A tryptophan, the only one in the sequence, sits on a helix of our target among a crowd of glutamates and aspartates. What should a binder offer to a large aromatic ring in such acidic surroundings? The target is a DGC domain protein from Methanofollis, possibly just one domain of it, and we begin with a helical minibinder of 65 residues. Nobody has measured binding here: every structure and every effect we discuss comes from computer prediction.

The target: MAVETGCSCGCGGEGEGEGKKRIIFPCAGASNVGQLTNIAALELEDEGYGTFACTVKLAAGAAEMKEQCREADEIVVLDGCPNRCAATVAAAQGIEPDQAVVVSELGIETSHNFEISDEEIEIVLGAVWEGQGRGEKRAPHDHAGDCTCGCGRK

The starting binder: QSREKIMMLRETLRMLKRARREGLMSKEDIRIIAREMLRIIREDPGPSERVRMIEKNIEELLAAL

Folding the sequences together gives this model.
């Protein structure tokens, strides 16, 4: 008798290093930390962590983008600051991120200086790969009111 | 430093991919450098998922030569 081997048979599916389809939405905001999210998304795709996707298209409610999100195993949002605009865009489209990173919480000060160092890029990449922003609830802890990003009050 | 090593591997792999794409380096030289990168990675026991992915990407480059 043939068992349902064609149905979710997971043979050899450890999932490590393969099988995770991640879509990455950067905020790409107008600050160093915002631009870092876009740079990080490019590098994460190059490294094989996931696919860099257009947050603006998601915000516009494009059906094909929402379908891609439904087909993905994980949704990653990268926000520059605690306003969490990319996470807000995802929520507005009914999408709950599996990983939500806020770059300014990694010890990188927010500024309008766009000279971004390789070290800063690596801090973000390392944090993402190490699982930063993965919580048991996936809803980010709300630090939006406690912005420490240096709007002059460091 | 582990961070410094990852940065060096990443930048070197990017350079090798460009060199192959644009014909800036011979296949033999690309192989030599890529194999040295693999040796460096494989000296560390228990590599992270990220390092395993870098290793996979280097192996894919070698296979495409």

The binder's first helix lays Arg3, Met7, Arg10, Glu11, Arg14 and Lys17 along an acidic stretch of the target made up of Glu43, Asp46, Glu47, Asp118, Glu119 and Glu122. Its third helix brings Glu49, Arg50 and Met53 against that tryptophan, Trp129. Every mutation we name is in the binder, and each mutant is built on and compared with the current lead, at first the starting design.

## R3K and R14Q

Is the mutant with R3K and R14Q predicted to be an improvement or a regression in binding? Neither; it performs on par, and the current lead stays.

Arg3 forms a salt bridge with the target's Glu119 and rests against Glu122, whereas Lys3 only grazes Glu122. Gln14 turns a salt bridge with the target's Glu43 into a hydrogen bond. Elsewhere, the binder's Glu49 gains contact with the target's Gly17. Apparently neither original salt bridge is indispensable.

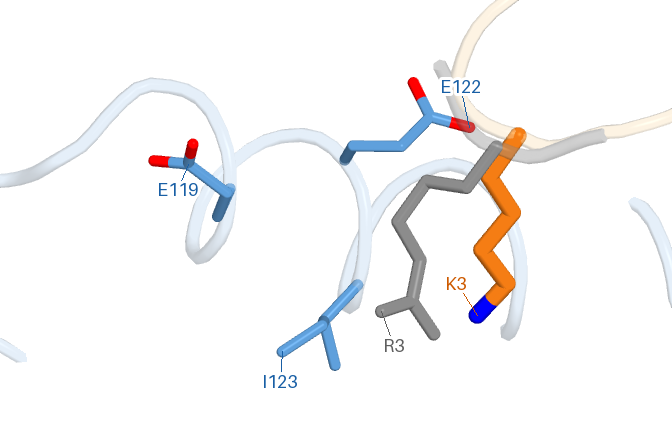
R3K beside the target's Glu119, Glu122 and Ile123, with the old side chain gray, the new one orange and target residues blue. Dashes in these pictures mark polar contacts in a single prediction; only those that persist from model to model count as bonds in the text.

## I6T and R50Y

Following I6T and R50Y, how does the binder compare with the current lead? It is predicted to bind far worse, and we keep neither mutation.

The mutant cannot be placed reliably on the target, so we can only ask what is taken away. Ile6 merely brushes the target's Glu122. Arg50 forms salt bridges with Glu47 and Glu122 while lying against Leu125 and Trp129. Tyrosine offers a ring but no positive charge, which makes R50Y the likelier culprit, although this pair cannot prove it.

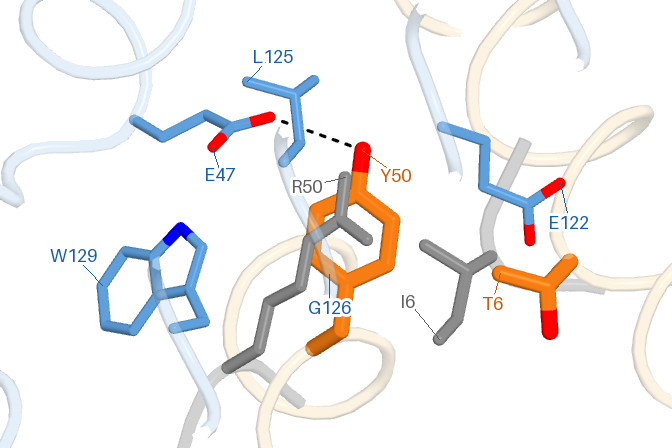
R50Y and I6T with the target's Glu47, Glu122, Leu125, Gly126 and Trp129.

## E49I and R50A

Is predicted binding preserved, improved or reduced by E49I and R50A? Greatly reduced, and the current lead stands.

Again no trustworthy arrangement of the complex emerges. Glu49 pairs with the target's Arg22 and touches Trp129, and isoleucine cannot supply that charge. Alanine has neither the charge nor the reach of Arg50. With both neighbors changed, we cannot divide the blame.

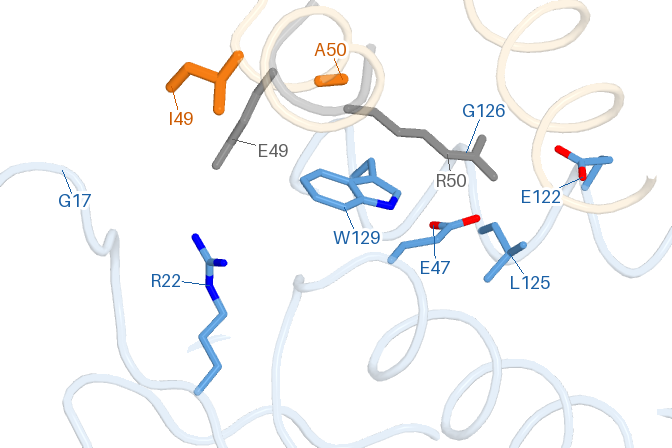
R50A and E49I with target residues including Arg22, Glu47, Glu122 and Trp129.

## E11L and I32R

True or false: E11L with I32R should favor binding in the model? True, and this mutant becomes the current lead.

Glu11 holds a negative charge close to the target's Asp118. Leu11 removes that mismatch and settles against the same residue. Position 32, on the second helix, makes no lasting contact with the target as either isoleucine or arginine. The gain comes even though the binder's Arg10 and Asn57 both lose hold of the target's Glu47. Relief of repulsion is the natural explanation, but a contribution from Arg32, perhaps through overall charge, remains possible.

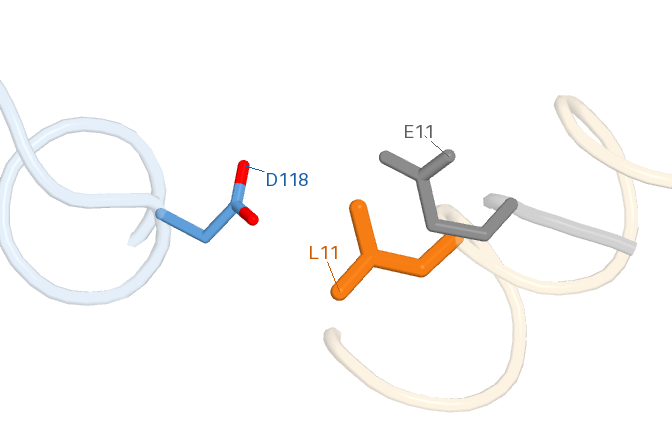
E11L next to the target's Asp118.

## R14K

How does R14K change predicted affinity? It probably raises it, and Lys14 joins Leu11 and Arg32 in the current lead.

Like the arginine, Lys14 forms a salt bridge with the target's Glu43, but it also nestles against that residue. Farther along the helix, Arg3 picks up contact with the target's Ile123. The charge is unchanged, so the benefit presumably lies in how the slimmer side chain fits.

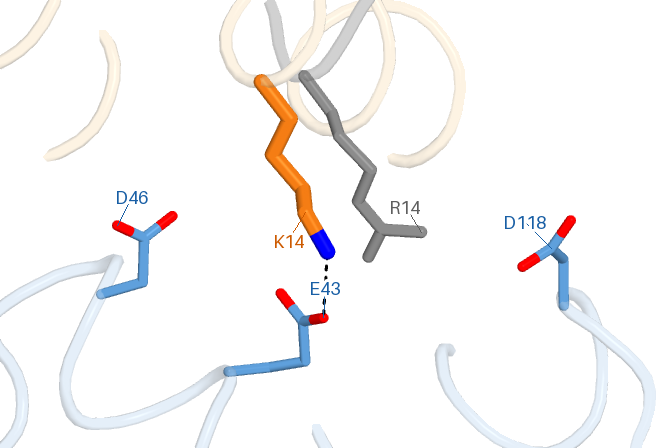
R14K with the target's Glu43, Asp46 and Asp118.

## E49R

Would you expect E49R to be an improvement or a regression? The prediction is a regression, so Glu49 stays.

In the current lead, Glu49 leans on the target's Trp129. Arg49 gives up that contact and brings its positive charge near the target's Arg22. Repulsion is a plausible cause: even an acidic site can have a basic corner, and the nearest neighbor matters.

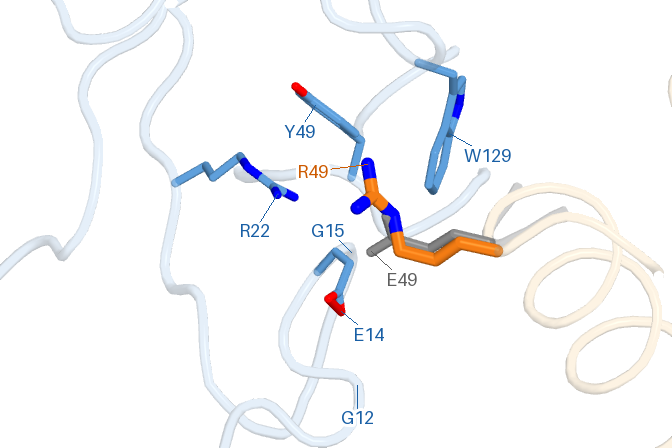
E49R with target residues including Glu14, Gly15, Arg22 and Trp129.

## R50I

After R50I, how does modelled binding compare with that of the current lead? It is far worse, and the mutation is dropped.

This time position 50 changes alone, and that is enough to leave the binder without a dependable placement. Isoleucine might seem a good partner for the target's Leu125 and Trp129, but it cannot bridge Glu47 and Glu122. Arginine probably suits this spot because it does both jobs, offering surface to the nonpolar residues and charge to the acids. Its loss could also account for the tyrosine and alanine results.

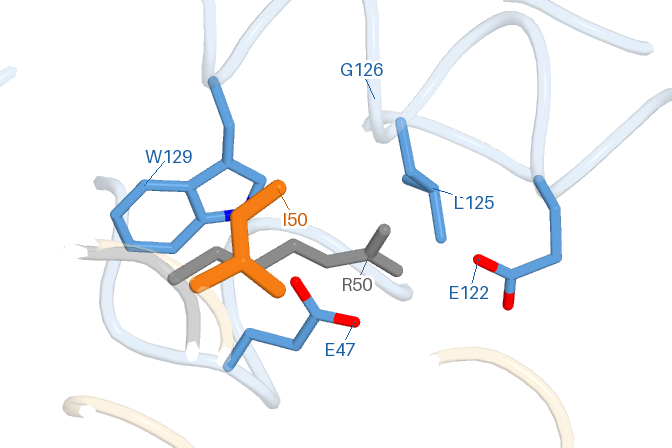
R50I, laid onto the earlier design's pose, with the target's Glu47, Glu122, Leu125, Gly126 and Trp129.

## R3L and R10F

With R3L and R10F, is binding expected to be preserved, improved or reduced? Sharply reduced, and we carry neither forward.

The model finds no convincing way to seat this mutant. In the current lead, Arg3 lies against the target's Glu122 and Ile123, while Arg10 forms salt bridges with Glu43 and Glu122 and touches Leu125. Phenylalanine would put an uncharged ring between those acids. That casts suspicion on R10F, though R3L may share the responsibility.

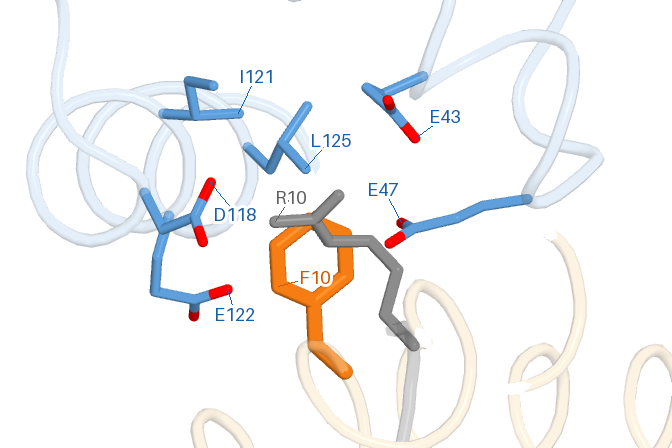
R10F with target residues including Glu43, Glu47, Glu122 and Leu125.

## I6M and I54R

True or false: I6M and I54R together are predicted to favor binding? True. Both enter the current lead, alongside Leu11, Lys14 and Arg32.

Met6 skims the target's Glu122 just as Ile6 does. Ile54 has no steady partner, but Arg54 reaches the target's Glu47 and forms a salt bridge. Other contacts on the third helix shift too: Glu49 meets the target's Gly17 and pairs with Arg22, and Arg52 pairs with Glu18, while Arg50 slips off Leu125. The added positive charge looks like the main cause, though neither mutation is tested alone.

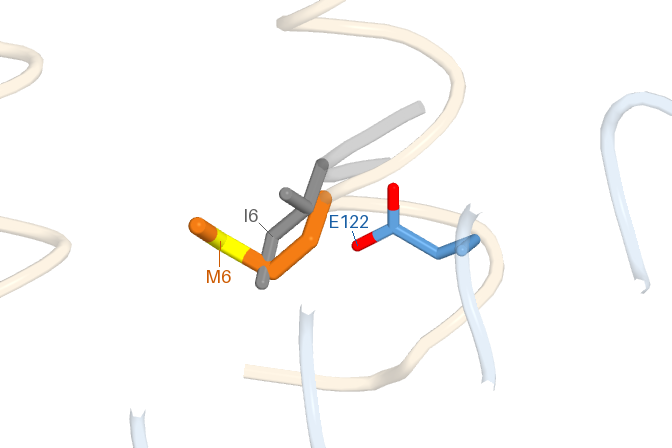
I6M beside the target's Glu122.

## M53D

What does M53D do to computed affinity? It probably lowers it, by a wide margin, so Met53 remains.

Met53 lies against the target's Gly48 and Trp129, and Asp53 keeps only the tryptophan contact. The binder also loses the contact of Glu49 with Gly17, the salt bridge from Arg52 to Glu18 and the hydrogen bond from Asn57 to the backbone of Asp46. A carboxylate is costly to shield from water, and placing one between an aromatic ring and an acidic surface likely unsettles this part of the interface.

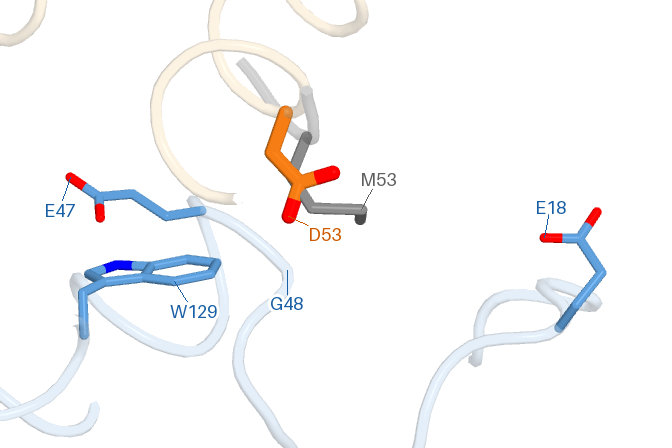
M53D with the target's Glu18, Glu47, Gly48 and Trp129.

## R3M

As a predicted binder, is the R3M mutant a step forward or back? Neither; it is level with the current lead, which we retain.

Arg3 rests on the target's Glu122 and Ile123, and Met3 on Glu119 and Glu122. The arginine makes no salt bridge in this lead, so another long, flexible side chain seems able to stand in. This agrees with the tolerance of lysine here and strengthens our suspicion of R10F.

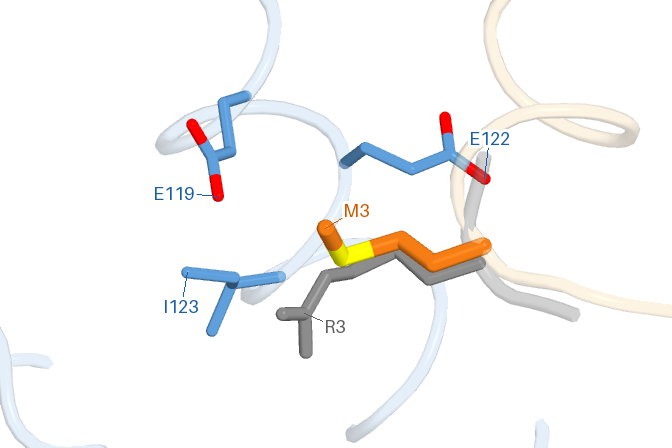
R3M with the target's Glu119, Glu122 and Ile123.

## M53T

Following M53T, how does the binder fare against the current lead? It is predicted to bind comparably, and the lead keeps its methionine.

Thr53 maintains contact with both Gly48 and Trp129 of the target. The binder's Arg10 regains a salt bridge with Glu47, and Asn57 moves its hydrogen bond from the backbone of Asp46 to that of Glu47. Since a small, uncharged residue serves, the trouble with aspartate is probably its charge more than its size.

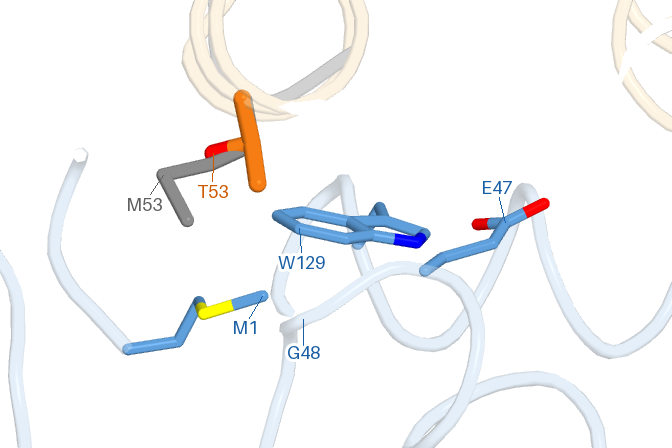
M53T, with the old binder laid onto the new pose, near the target's Met1, Glu47, Gly48 and Trp129.

## R10K

Does R10K preserve, improve or reduce modelled binding? It reduces it, and Arg10 stays.

Both side chains touch the target's Leu125, but Arg10 pairs with Glu122 whereas Lys10 pairs with Glu43. Close contacts also disappear between the binder's Met7 and the target's Glu119, between Lys14 and Glu43, and between Glu49 and Gly17. Charge alone seems insufficient; arginine's longer reach and broad tip may hold the helix in a better position. Notice that the very swap that helps at position 14 hurts here.

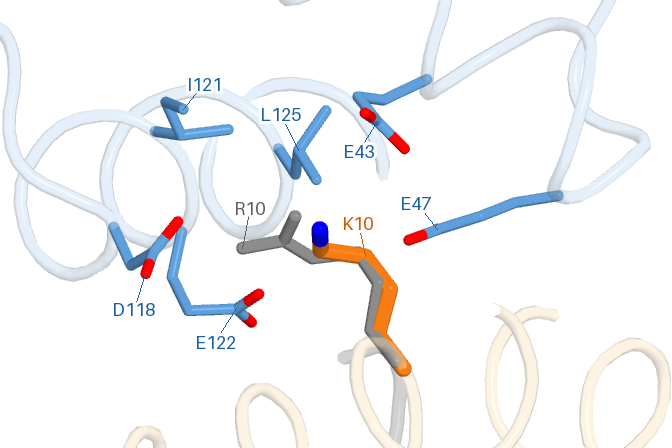
R10K with target residues including Glu43, Glu47, Glu122 and Leu125.

## R50H and R54L

True or false: the model should favor R50H with R54L over the current lead? False; it strongly disfavors their binding, and both arginines remain.

His50 looks busy, hydrogen bonding to the target's Glu47 and Trp129 and lying against both as well as Leu125. Yet the salt bridges from Arg50 to Glu47 and Glu122 are gone, and Leu54 loses the one to Glu47 without finding another partner. The binder's Glu49 also lets go of Arg22, and Asn57 shifts from the backbone of Asp46 to that of Glu47. Histidine is mostly uncharged at neutral pH, and its contacts apparently cannot make up for the lost charge pairing.

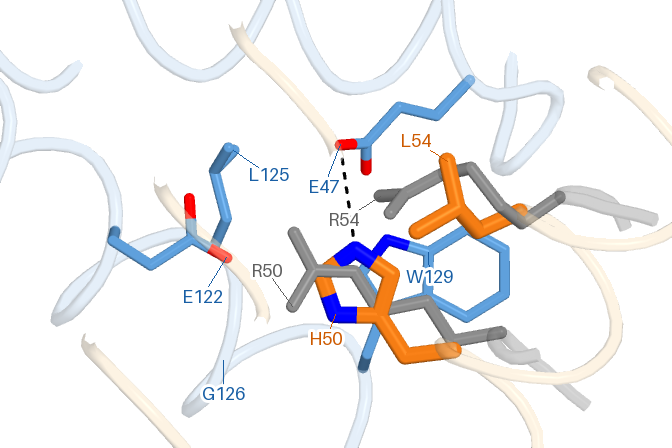
R50H and R54L with the target's Glu47, Glu122, Leu125, Gly126 and Trp129.

## M7Y and R52H

How do M7Y and R52H change expected affinity? They probably lower it substantially, and neither is kept.

Met7 spreads across the target's Asp118, Glu119 and Glu122. Tyr7 adds a hydrogen bond to Asp118 but loses Glu119, and the binder's Leu11 comes away from Asp118. His52 has only a glancing contact with the target's Glu18, where Arg52 forms a salt bridge, and Glu49 leaves Gly17. The rigid ring, the lost charge or both could be responsible.

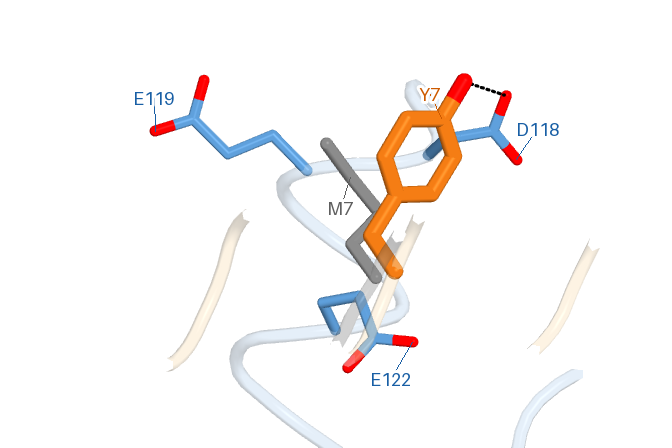
M7Y with the target's Asp118, Glu119 and Glu122.

## K14E and K17A

Do K14E and K17A amount to an improvement or a regression in predicted binding? A regression, so the current lead is unchanged.

Lys14 and Lys17 pair with the target's Glu43 and Asp46 respectively. Glu14 instead sets a negative charge near both acids, and Ala17 has no steady contact. The binder's Asn57 also loses its hydrogen bond to the Asp46 backbone. Neutral glutamine is tolerated at position 14 in the earlier pair, so repulsion is a reasonable suspect, but the loss of Lys17 may matter as well.

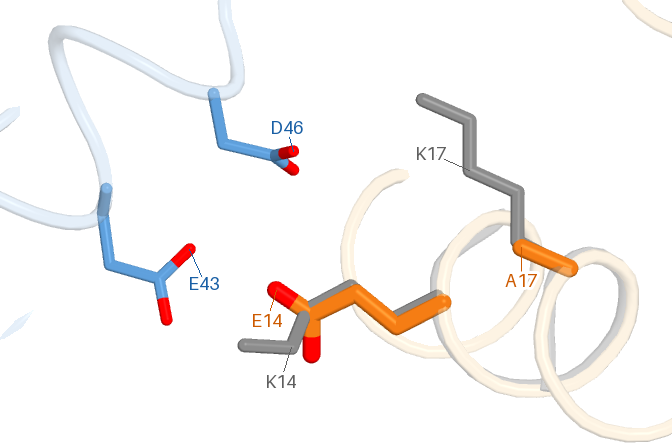
K14E and K17A facing the target's Glu43 and Asp46.

## What does this target want?

The best design overall carries I6M, E11L, R14K, I32R and I54R. It is predicted to bind far better than the starting binder, with a confidently modelled interface.

Its sequence: QSREKMMMLRLTLKMLKRARREGLMSKEDIRRIAREMLRIIREDPGPSERVRMREKNIEELLAAL

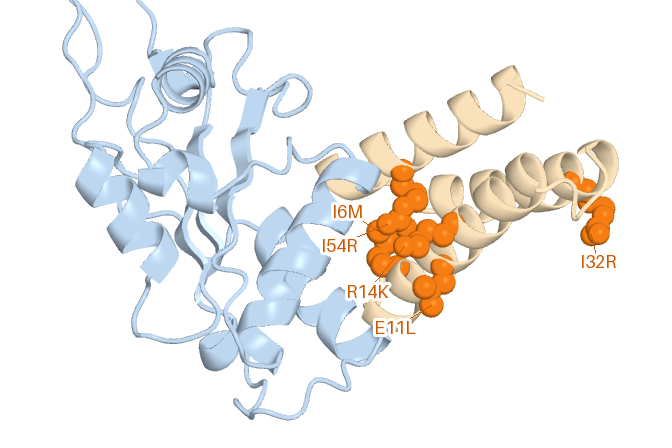
The whole final complex, with the target pale blue, the binder pale orange and the side chains that differ from the start shown as orange spheres.

Above all, the predictions favor arginine at binder position 50, joining the target's Glu47 and Glu122 while lying against Trp129. Arginine is also preferred at position 10, beside Glu122 and Leu125, and lysine at position 14, beside Glu43. Paired mutations lend less direct support to Lys17 facing Asp46, Arg52 facing Glu18 and Arg54 facing Glu47. Position 49 is the exception to this positive pattern, with glutamate favored opposite the target's Arg22.

Between the charges, the predictions favor uncharged side chains: methionine or threonine at position 53 against Trp129 and, more tentatively, Met7 and Leu11 near Asp118. Position 3 is forgiving, and the separate value of Met6 and Arg32 is unknown. What the model suggests avoiding is negative charge at positions 11, 14 and 53, positive charge at position 49, and any trade of the central arginines for rings or nonpolar side chains.